# Mutating a minibinder against a Flavobacterium DUF4468 protein

The target was a DUF4468 domain-containing protein from Flavobacterium branchiophilum.

Target sequence: MKYFILVISLFVIENSQAQNKHFTVNEGRLTWKTTFKTAEQQVLTAIAKNNPRYFIRKNENAGKSNKVNCTCKGSSFYMEQYFDFNFKVTTQNGSYTVEVSDIVFESEGDNNTNNHLEDFVLKRGKNTSFINTPKNFANLDCFDAYFKKHFVISDAEEIMP

Starting binder: MKEEMLRIVREKAKGMGYSEKEIEYYVKVFNDAWEIKEGNPREAIAFVGEIMAKNEKHKEIILELIEDFKKLIEKEQ

In silico complex, binder last:
């Protein structure tokens, strides 16, 4: 007789975001986001001065880089290629936040499609989690160090958790 | 199977007259693709084909290796 239907409310919390240091994945898109403290008032100008390959649109607080490189020792083969990316900078009183997106590697003979960083670092299928290997995380660390180095301005410091 | 795939890469590239630097590059590509595709051989091969087989510099060897690996996978079912 006894028939107790436990209605397990299947609350699959569909928070599809994954994070590794400053990298976040949302719906298959990979972004790098970091906030720095600074007394500098002209952040975009300072970033542009330090990075001749970065092309800034001041009225949009955004820019892109073209044909840059960040190869680290022991990195995966795709890390040996030049890459492009988009970025934007949001300023607050005493700080600025940098968001990097659309990291795309230059292929030999064809500078195009299907060479997105997401294709190399995310698990197949859902595209919501990182490939769980030491080498994949080392590759992401190489990018993290690259972006921190190039987006920090002379008196800035990363705001740490 | 990974080790046998990498051995085939070395043997094919050497037989086709590639330099030691080029041989080790192709070995690195396939080793990394294996890791990227989490040990799935069919997916790793498809991945390398997608990114490299259209490049004339790599086309001949990549297409031959893809065929060699398809045969290897079929043999081991």
């Amino acid at each position: 007789m006894k028939y107790f239907i436990l209605v397990i409310s299947l609350f699959v919390i569909e928070n599809s975001q994954a994070q590794n240091k400053h990298f976040t994945v949302n719906e298959g898109r990979l972004t790098w986001k970091t906030t720095f403290k600074t007394a500098e008032q002209q952040v975009l100008t300072a970033i542009a001065k330090n990075n001749p390959r970065y092309f800034i649109r001041k009225n949009e607080n955004a820019g892109k880089s073209n044909k840059v490189n960040c190869t680290c020792k022991g990195s995966s083969f795709y890390m040996e290629q030049y890459f492009d990316f988009n970025f934007k900078v949001t300023t607050q009183n005493g700080s600025y936040t940098v968001e990097v997106s659309d990291i795309v590697f230059e292929s030999e003979g064809d500078n195009n499609t299907n060479n997105h960083l997401e294709d190399f670092v995310l698990k197949r299928g859902k595209n919501t989690s990182f490939i769980n290997t030491p080498k994949n995380f080392a590759n992401l660390d190489c990018f993290d160090a690259y972006f921190k180095k190039h987006f920090v301005i002379s008196d800035a410091e990363e705001i740490m958790p | 199977m990974k080790e046998e795939m990498l051995r085939i890469v070395r043997e094919k590239a050497k037989g086709m007259g590639y330099s030691e630097k080029e041989i080790e590059y192709y070995v690195k590509v396939f080793n990394d693709a294996w890791e990227i595709k989490e040990g799935n051989p069919r997916e790793a091969i498809a991945f390398v084909g997608e990114i490299m087989a259209k490049n004339e510099k790599h086309k001949e060897i990549i297409l031959e290796l893809i065929e060699d690996f398809k045969k290897l996978i079929e043999k081991e079912q």

Nothing was measured in a laboratory: all structures and binding effects here were computed predictions.

## 1. Glu50Ala

Glu50, in the binder's helix 3, only grazed the target's Asn114. Predicted binding was essentially unchanged with alanine, so the starting design remained the parent. Ala50 made no lasting contact, while binder Ile51 gained one with target Phe120. The glutamate apparently contributed little in this design.

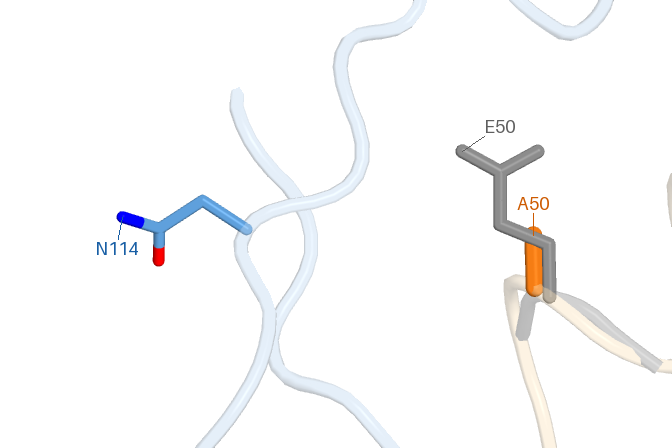
Glu50Ala near Asn114, with the old side chain gray, the new one orange and target residues blue. In every panel, a dashed line is a polar contact in that particular model; only those that persist from model to model count as bonds in the text.

## 2. Lys37Arg

Lys37, in helix 2, brushed the target's Arg124. Arginine was expected to help, and this candidate became the parent. Arg37 lay against Arg124 despite their like charges, and binder Lys57 gained a salt bridge to target Glu108. Arginine's flat guanidinium groups can stack, which may have offset the repulsion.

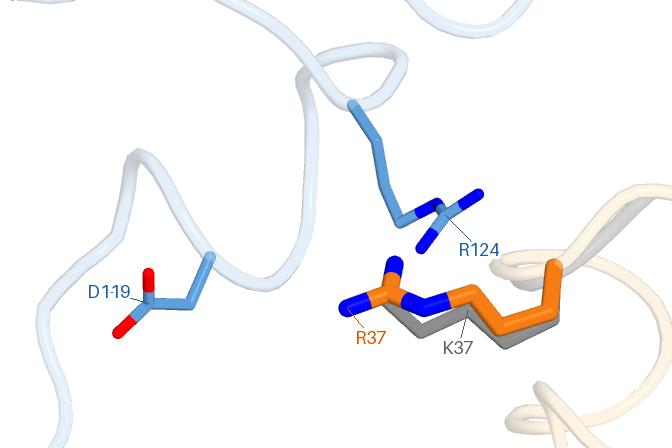
Lys37Arg with the target's Asp119 and Arg124.

## 3. Ile51Val

Ile51, in helix 3, rested against the target's Phe77. The valine candidate was about the parent's equal as a predicted binder and was not kept. Val51 met target Phe120 instead, while binder Phe47 picked up Phe77, suggesting an even trade of hydrophobic contacts.

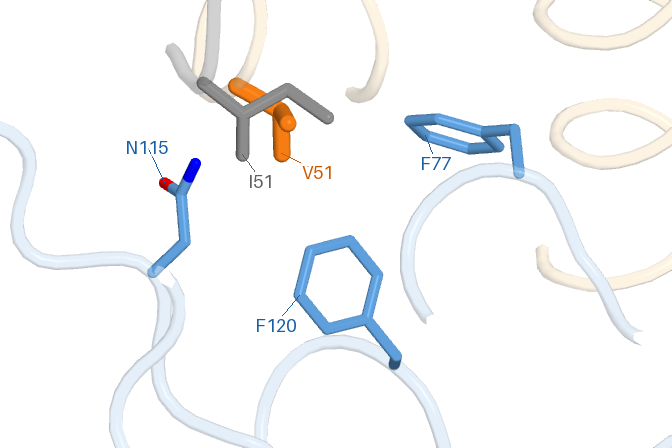
Ile51Val with the target's Phe77, Asn115 and Phe120.

## 4. Phe47Leu/Ile51Val

In helix 3, Phe47 contacted the target's Phe120 and Ile51 its Phe77. Predicted binding was stronger with the pair of mutations, and both were carried forward.

Leu47 retained Phe120, and Val51 reached both rings. Binder Tyr25 gained a hydrogen bond to target Glu80, while binder Lys28 lost its salt bridge there and its packing against Ser76 and Phe77. Smaller side chains may have let the helix settle better. Since Ile51Val alone had been neutral, Leu47 seemed important, though it was never tried separately.

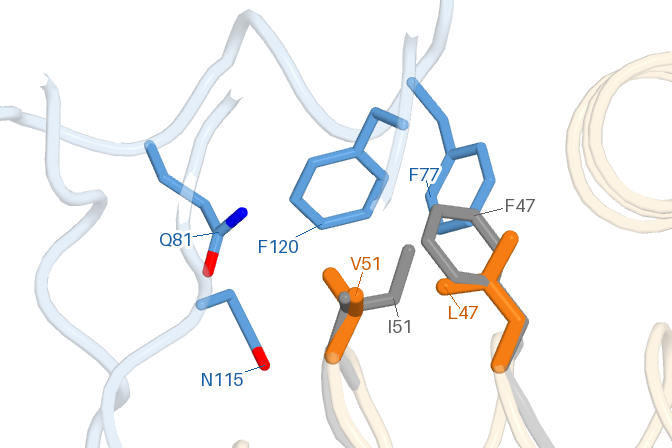
Phe47Leu/Ile51Val with the target's Phe77, Gln81, Asn115 and Phe120, the old binder overlaid on the new pose.

## 5. Asp32Glu/Glu35Trp/Val51Asp

Asp32, in helix 2, nestled against the target's Ser76 and Phe77, hydrogen-bonded to the Phe77 backbone and formed a salt bridge with Lys135. Glu35 skimmed target Ile131, Thr133 and Lys135, while Val51 touched Phe77 and Phe120.

This candidate was a far poorer predicted binder, with no reliable placement on the target. Lengthening the acid at 32 or putting charge between aromatic rings could have been responsible, but the mutations' effects could not be separated.

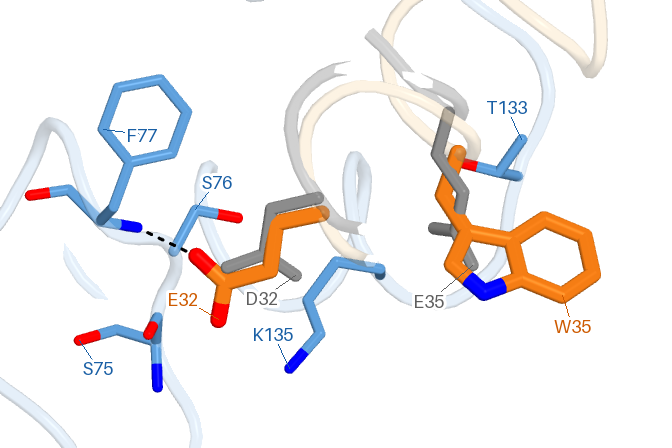
Asp32Glu/Glu35Trp with the target's Ser75, Ser76, Phe77, Thr133 and Lys135.

## 6. Val48Tyr/Lys54Ile

Val48, in helix 3, lightly touched the target's Phe77, and the loop residue Lys54 grazed its Asp110 and Thr113. These mutations were expected to hurt badly, and the binding mode became uncertain. Losing such faint contacts hardly explained that, though tyrosine may have been too bulky for position 48.

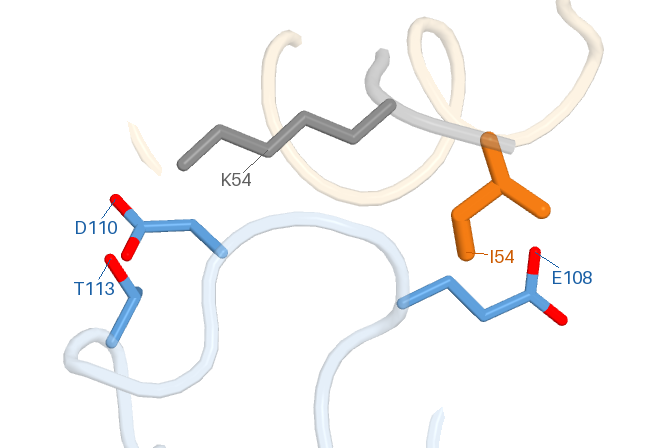
Lys54Ile, overlaid on the parent's pose, with the target's Glu108, Asp110 and Thr113.

## 7. Asp32Ala

This mutation removed the carboxylate that engaged the target's Phe77 backbone and Lys135. Predicted binding was much weaker, and no convincing complex emerged. As a single change, it pointed to Asp32 as an anchor, since alanine's side chain can form neither polar interaction.

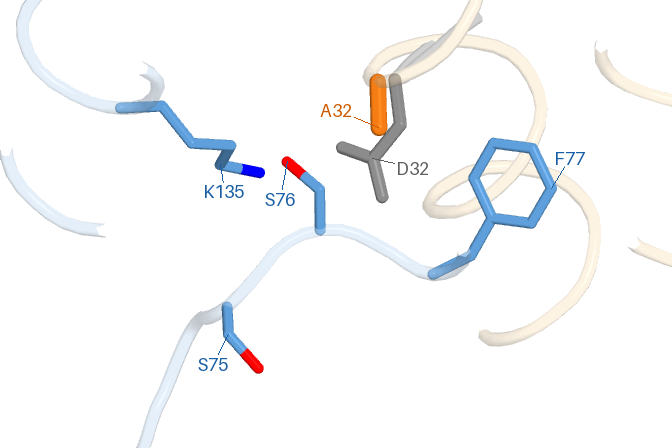
Asp32Ala, overlaid on the parent's pose, with the target's Ser75, Ser76, Phe77 and Lys135.

## 8. Leu47Arg/Val51Leu/Lys54Arg

Leu47 lay against the target's Phe120, Val51 against Phe77 and Phe120, and Lys54 just reached Asp110 and Thr113. The result was a much poorer predicted binder that could not be placed with confidence. Charge at 47 or a different shape at 51 may have disrupted the hydrophobic patch, although neither was tested alone.

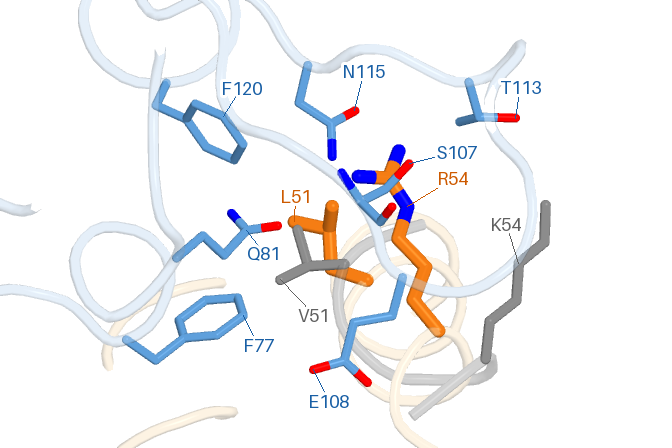
Val51Leu/Lys54Arg, overlaid on the parent's pose, with target residues including Phe77, Glu108, Thr113 and Phe120.

## 9. Val29Trp/Asn55His

Val29, in helix 2, touched the target's Phe77, and Asn55, in a loop, hydrogen-bonded to its Glu108. Predicted binding fell far below the parent's.

Trp29 still met Phe77, but His55 only brushed Glu108. New contacts from binder Arg37 and Leu47 to target Asn114, and from Glu50 to Thr113, did not compensate. Crowding by tryptophan was one possible cause.

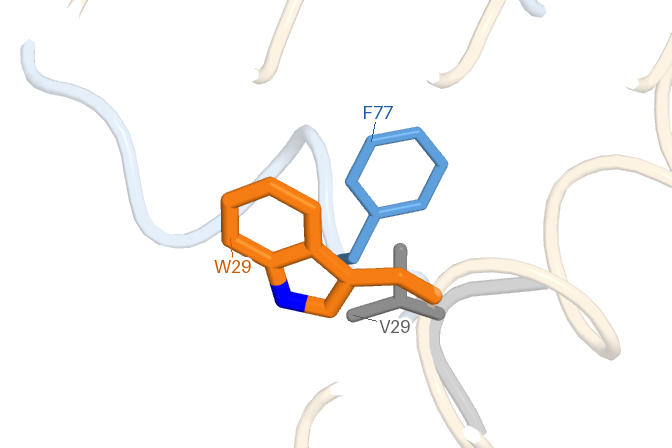
Val29Trp with the target's Phe77.

## 10. Asp32Val

Valine, similar in size but nonpolar, replaced the aspartate bonded to the target's Phe77 backbone and Lys135. It was expected to hurt severely, and the complex was left without a dependable structure. Together with Asp32Ala, this suggested that the site needed the carboxylate, and that filling the space was insufficient.

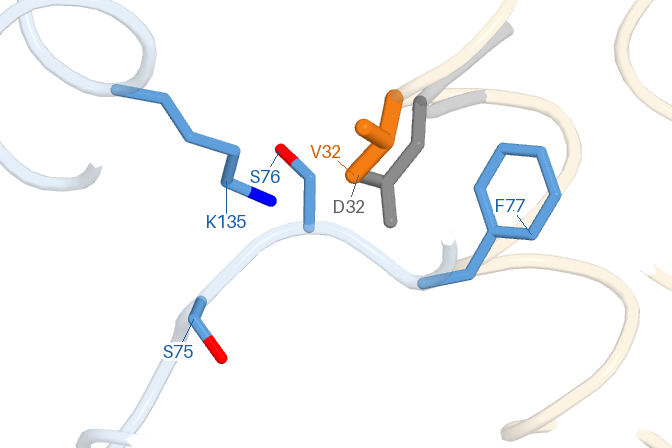
Asp32Val, overlaid on the parent's pose, with the target's Ser75, Ser76, Phe77 and Lys135.

## 11. Val29Tyr/Glu56Arg

Val29 contacted the target's Phe77, whereas the loop residue Glu56 had no regular partner on the target. The pair made a far poorer predicted binder.

Tyr29 kept Phe77 and hydrogen-bonded to target Glu80, and Arg56 stayed clear of the interface. Binder Arg37 and Leu47 gained contacts, but Met52 lost Phe77. A large ring at 29 may again have disturbed the fit, even while adding interactions.

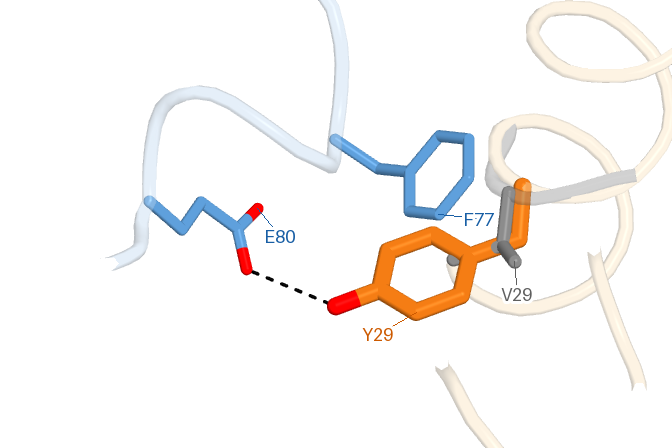
Val29Tyr with the target's Phe77 and Glu80.

## 12. Val29Lys/Glu38Ile

Val29 sat against the target's Phe77, and Glu38, in the loop after helix 2, against its Lys123. Predicted binding was much weaker, with no trustworthy arrangement of the two proteins. A long, charged residue may have suited Phe77 poorly, and removing an acid beside Lys123 could also have mattered.

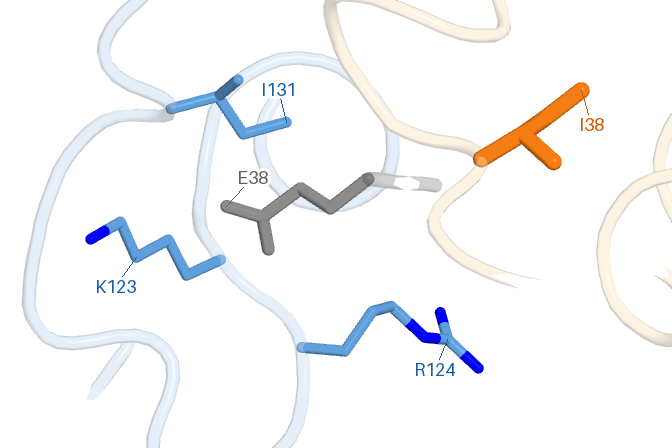
Glu38Ile, overlaid on the parent's pose, with the target's Lys123, Arg124 and Ile131.

## 13. Glu38Pro/Val51Glu/Glu56Gln

Glu38 touched the target's Lys123, Val51 its Phe77 and Phe120, and Glu56 nothing consistently. Together, the mutations were expected to hurt.

Pro38 lost Lys123, and Gln56 remained unengaged. Glu51 kept both rings and hydrogen-bonded to target Gln81 and Asn112. Those bonds may not have repaid the cost of partly burying a charge, though the proline could share the blame.

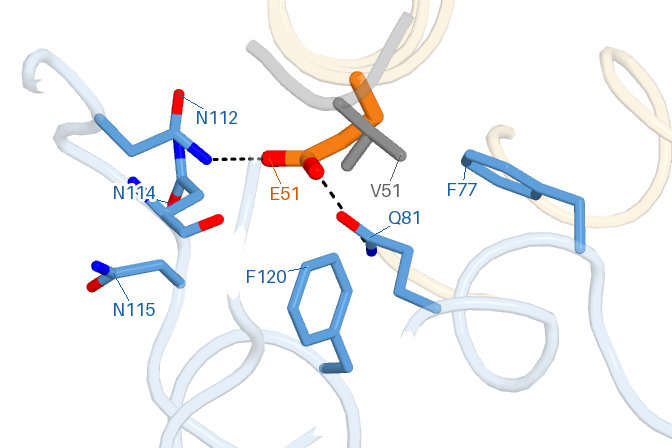
Val51Glu with target residues including Phe77, Gln81, Asn112 and Phe120.

## 14. Asn55Lys/Leu63Lys/Gln77Glu

Asn55 hydrogen-bonded to the target's Glu108, while the binder's Leu63, in helix 4, and its terminal Gln77 made no persistent target contact. This candidate was a better predicted binder and became the parent.

Lys55 only skimmed target Gln81 and Glu108, and the other new residues stayed off the interface. Positive charge near Glu108 might have helped, but the contacts did not explain the gain or single out a mutation.

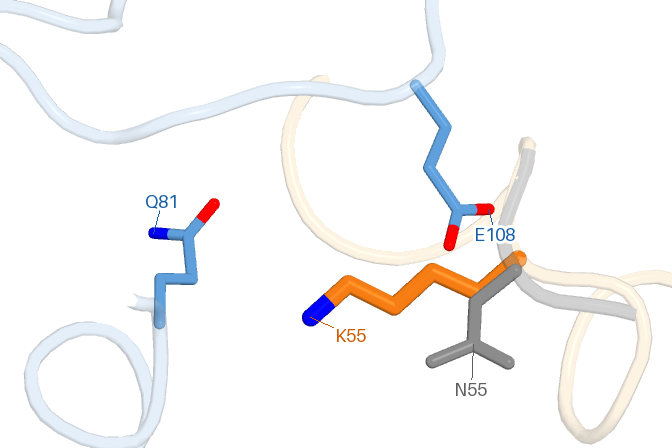
Asn55Lys with the target's Gln81 and Glu108.

## 15. Ile36Leu

Ile36, in helix 2, lay against the target's Tyr78 and Phe120. With leucine, predicted binding was far weaker.

Leu36 kept Tyr78 but lost Phe120. Binder Asp32 lost its hydrogen bond to the Phe77 backbone, and Arg37 and Glu43 both let go of target Arg124, despite new packing elsewhere. Because leucine and isoleucine are isomers, side-chain shape probably mattered for holding the interface in register.

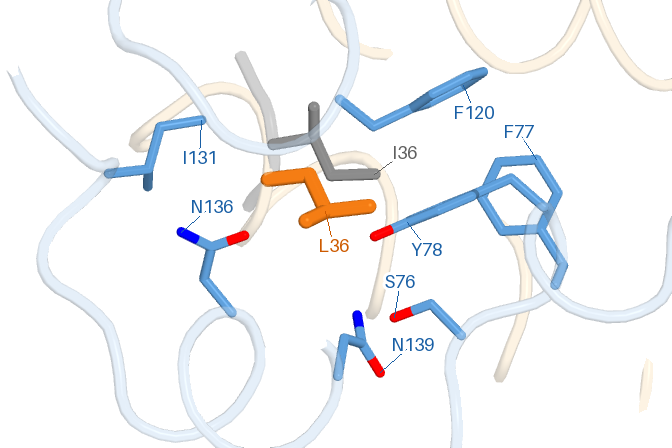
Ile36Leu with target residues including Phe77, Tyr78, Phe120 and Ile131.

## 16. Lys54Glu

In the current parent, Lys54 rested on the target's Gly109. Reversing its charge was expected neither to help nor to hurt, and the parent stayed. Glu54 lightly touched target Glu108 and Asn111, so charge at this loop position seemed unimportant.

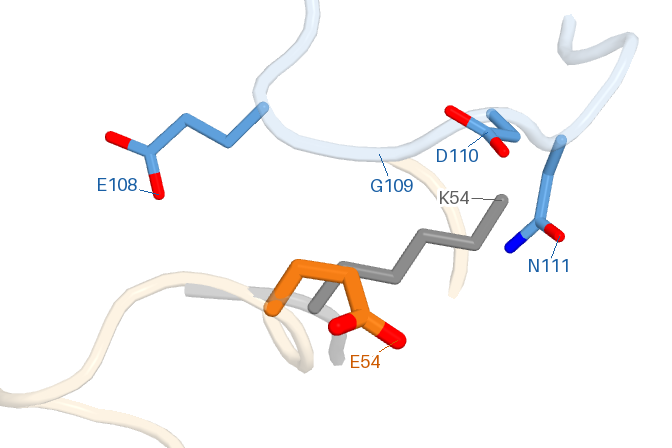
Lys54Glu with the target's Glu108, Gly109, Asp110 and Asn111.

## 17. Glu24Asp

Glu24, in helix 2, had no stable contact with the target. Predicted binding stayed about level, and the mutation was not kept. Asp24 was equally unengaged, which probably explained why shortening the acid mattered little.

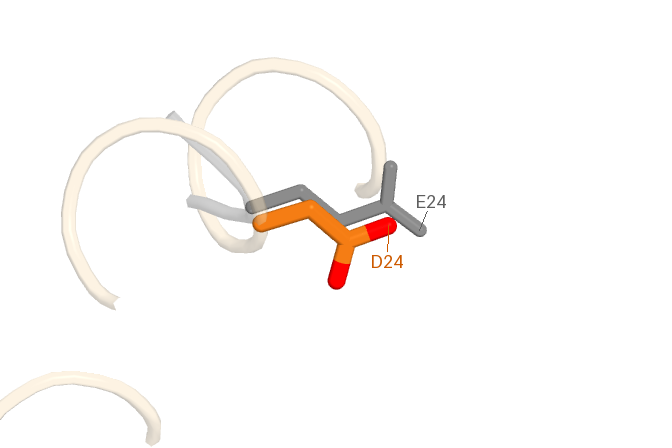
Glu24Asp, with no target residue near enough to draw.

## 18. Glu43Gly/Met52Glu/Ile66Val

In helix 3, Glu43 formed a salt bridge with the target's Arg124 and Met52 touched its Phe77, while Ile66, in helix 4, was off the interface. The candidate was a poorer predicted binder than the parent.

Gly43 lost the salt bridge, Glu52 put a charge against Phe77, and Val66 remained uninvolved. Binder Tyr25 also lost target Glu80, and Ala33 lost Phe77. Any of these changes, or glycine's tendency to loosen helices, could have contributed.

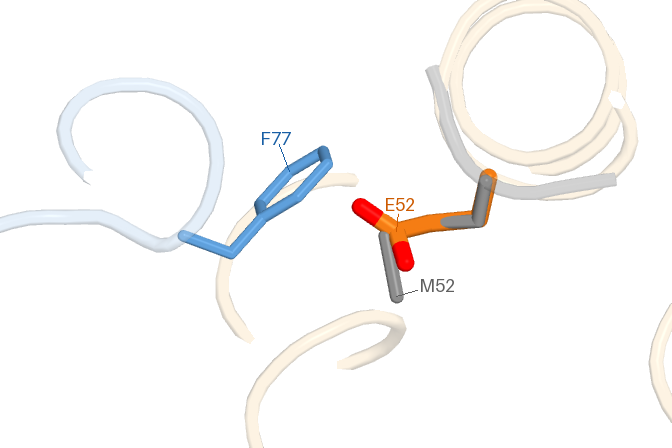
Met52Glu with the target's Phe77.

## The resulting design

Candidate 14 was the best overall and a far better predicted binder than the starting design, with a confidently modelled interface. It carried Lys37Arg/Phe47Leu/Ile51Val/Asn55Lys/Leu63Lys/Gln77Glu.

Final binder: MKEEMLRIVREKAKGMGYSEKEIEYYVKVFNDAWEIREGNPREAIALVGEVMAKKEKHKEIIKELIEDFKKLIEKEE

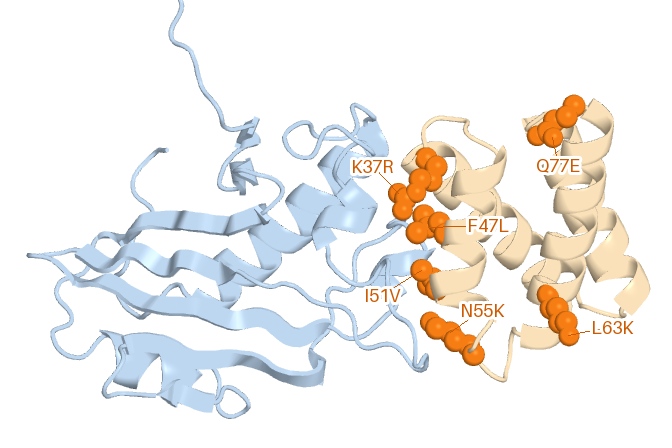
The final complex, with the target pale blue, the binder pale orange and the side chains changed from the start as orange spheres.

## What the predictions favored

The predictions favored well-fitting nonpolar side chains over the target's Phe77, Tyr78 and Phe120. The binder's Ile36 was especially shape-sensitive, and Leu47 with Val51 outperformed the original pair. Val29, Ala33 and Met52 completed the cover over Phe77.

The clearest polar requirement was binder Asp32, engaging the target's Phe77 backbone and Lys135. Arginine was preferred to lysine at binder position 37, where it finally contacted target Asn114, Asp119 and Arg124. Binder Glu43 paired with Arg124 and Tyr25 with Glu80, though neither was tested alone. Binder positions 24, 50 and 54 each tolerated the single substitution tried.

The changes to avoid were removing the carboxylate at 32 and putting leucine at 36. With less certainty, because they came in combinations, the predictions also disfavored large residues at 29 and 48 and charges at 29, 47, 51 and 52. Extra hydrogen bonds alone did not ensure stronger predicted binding.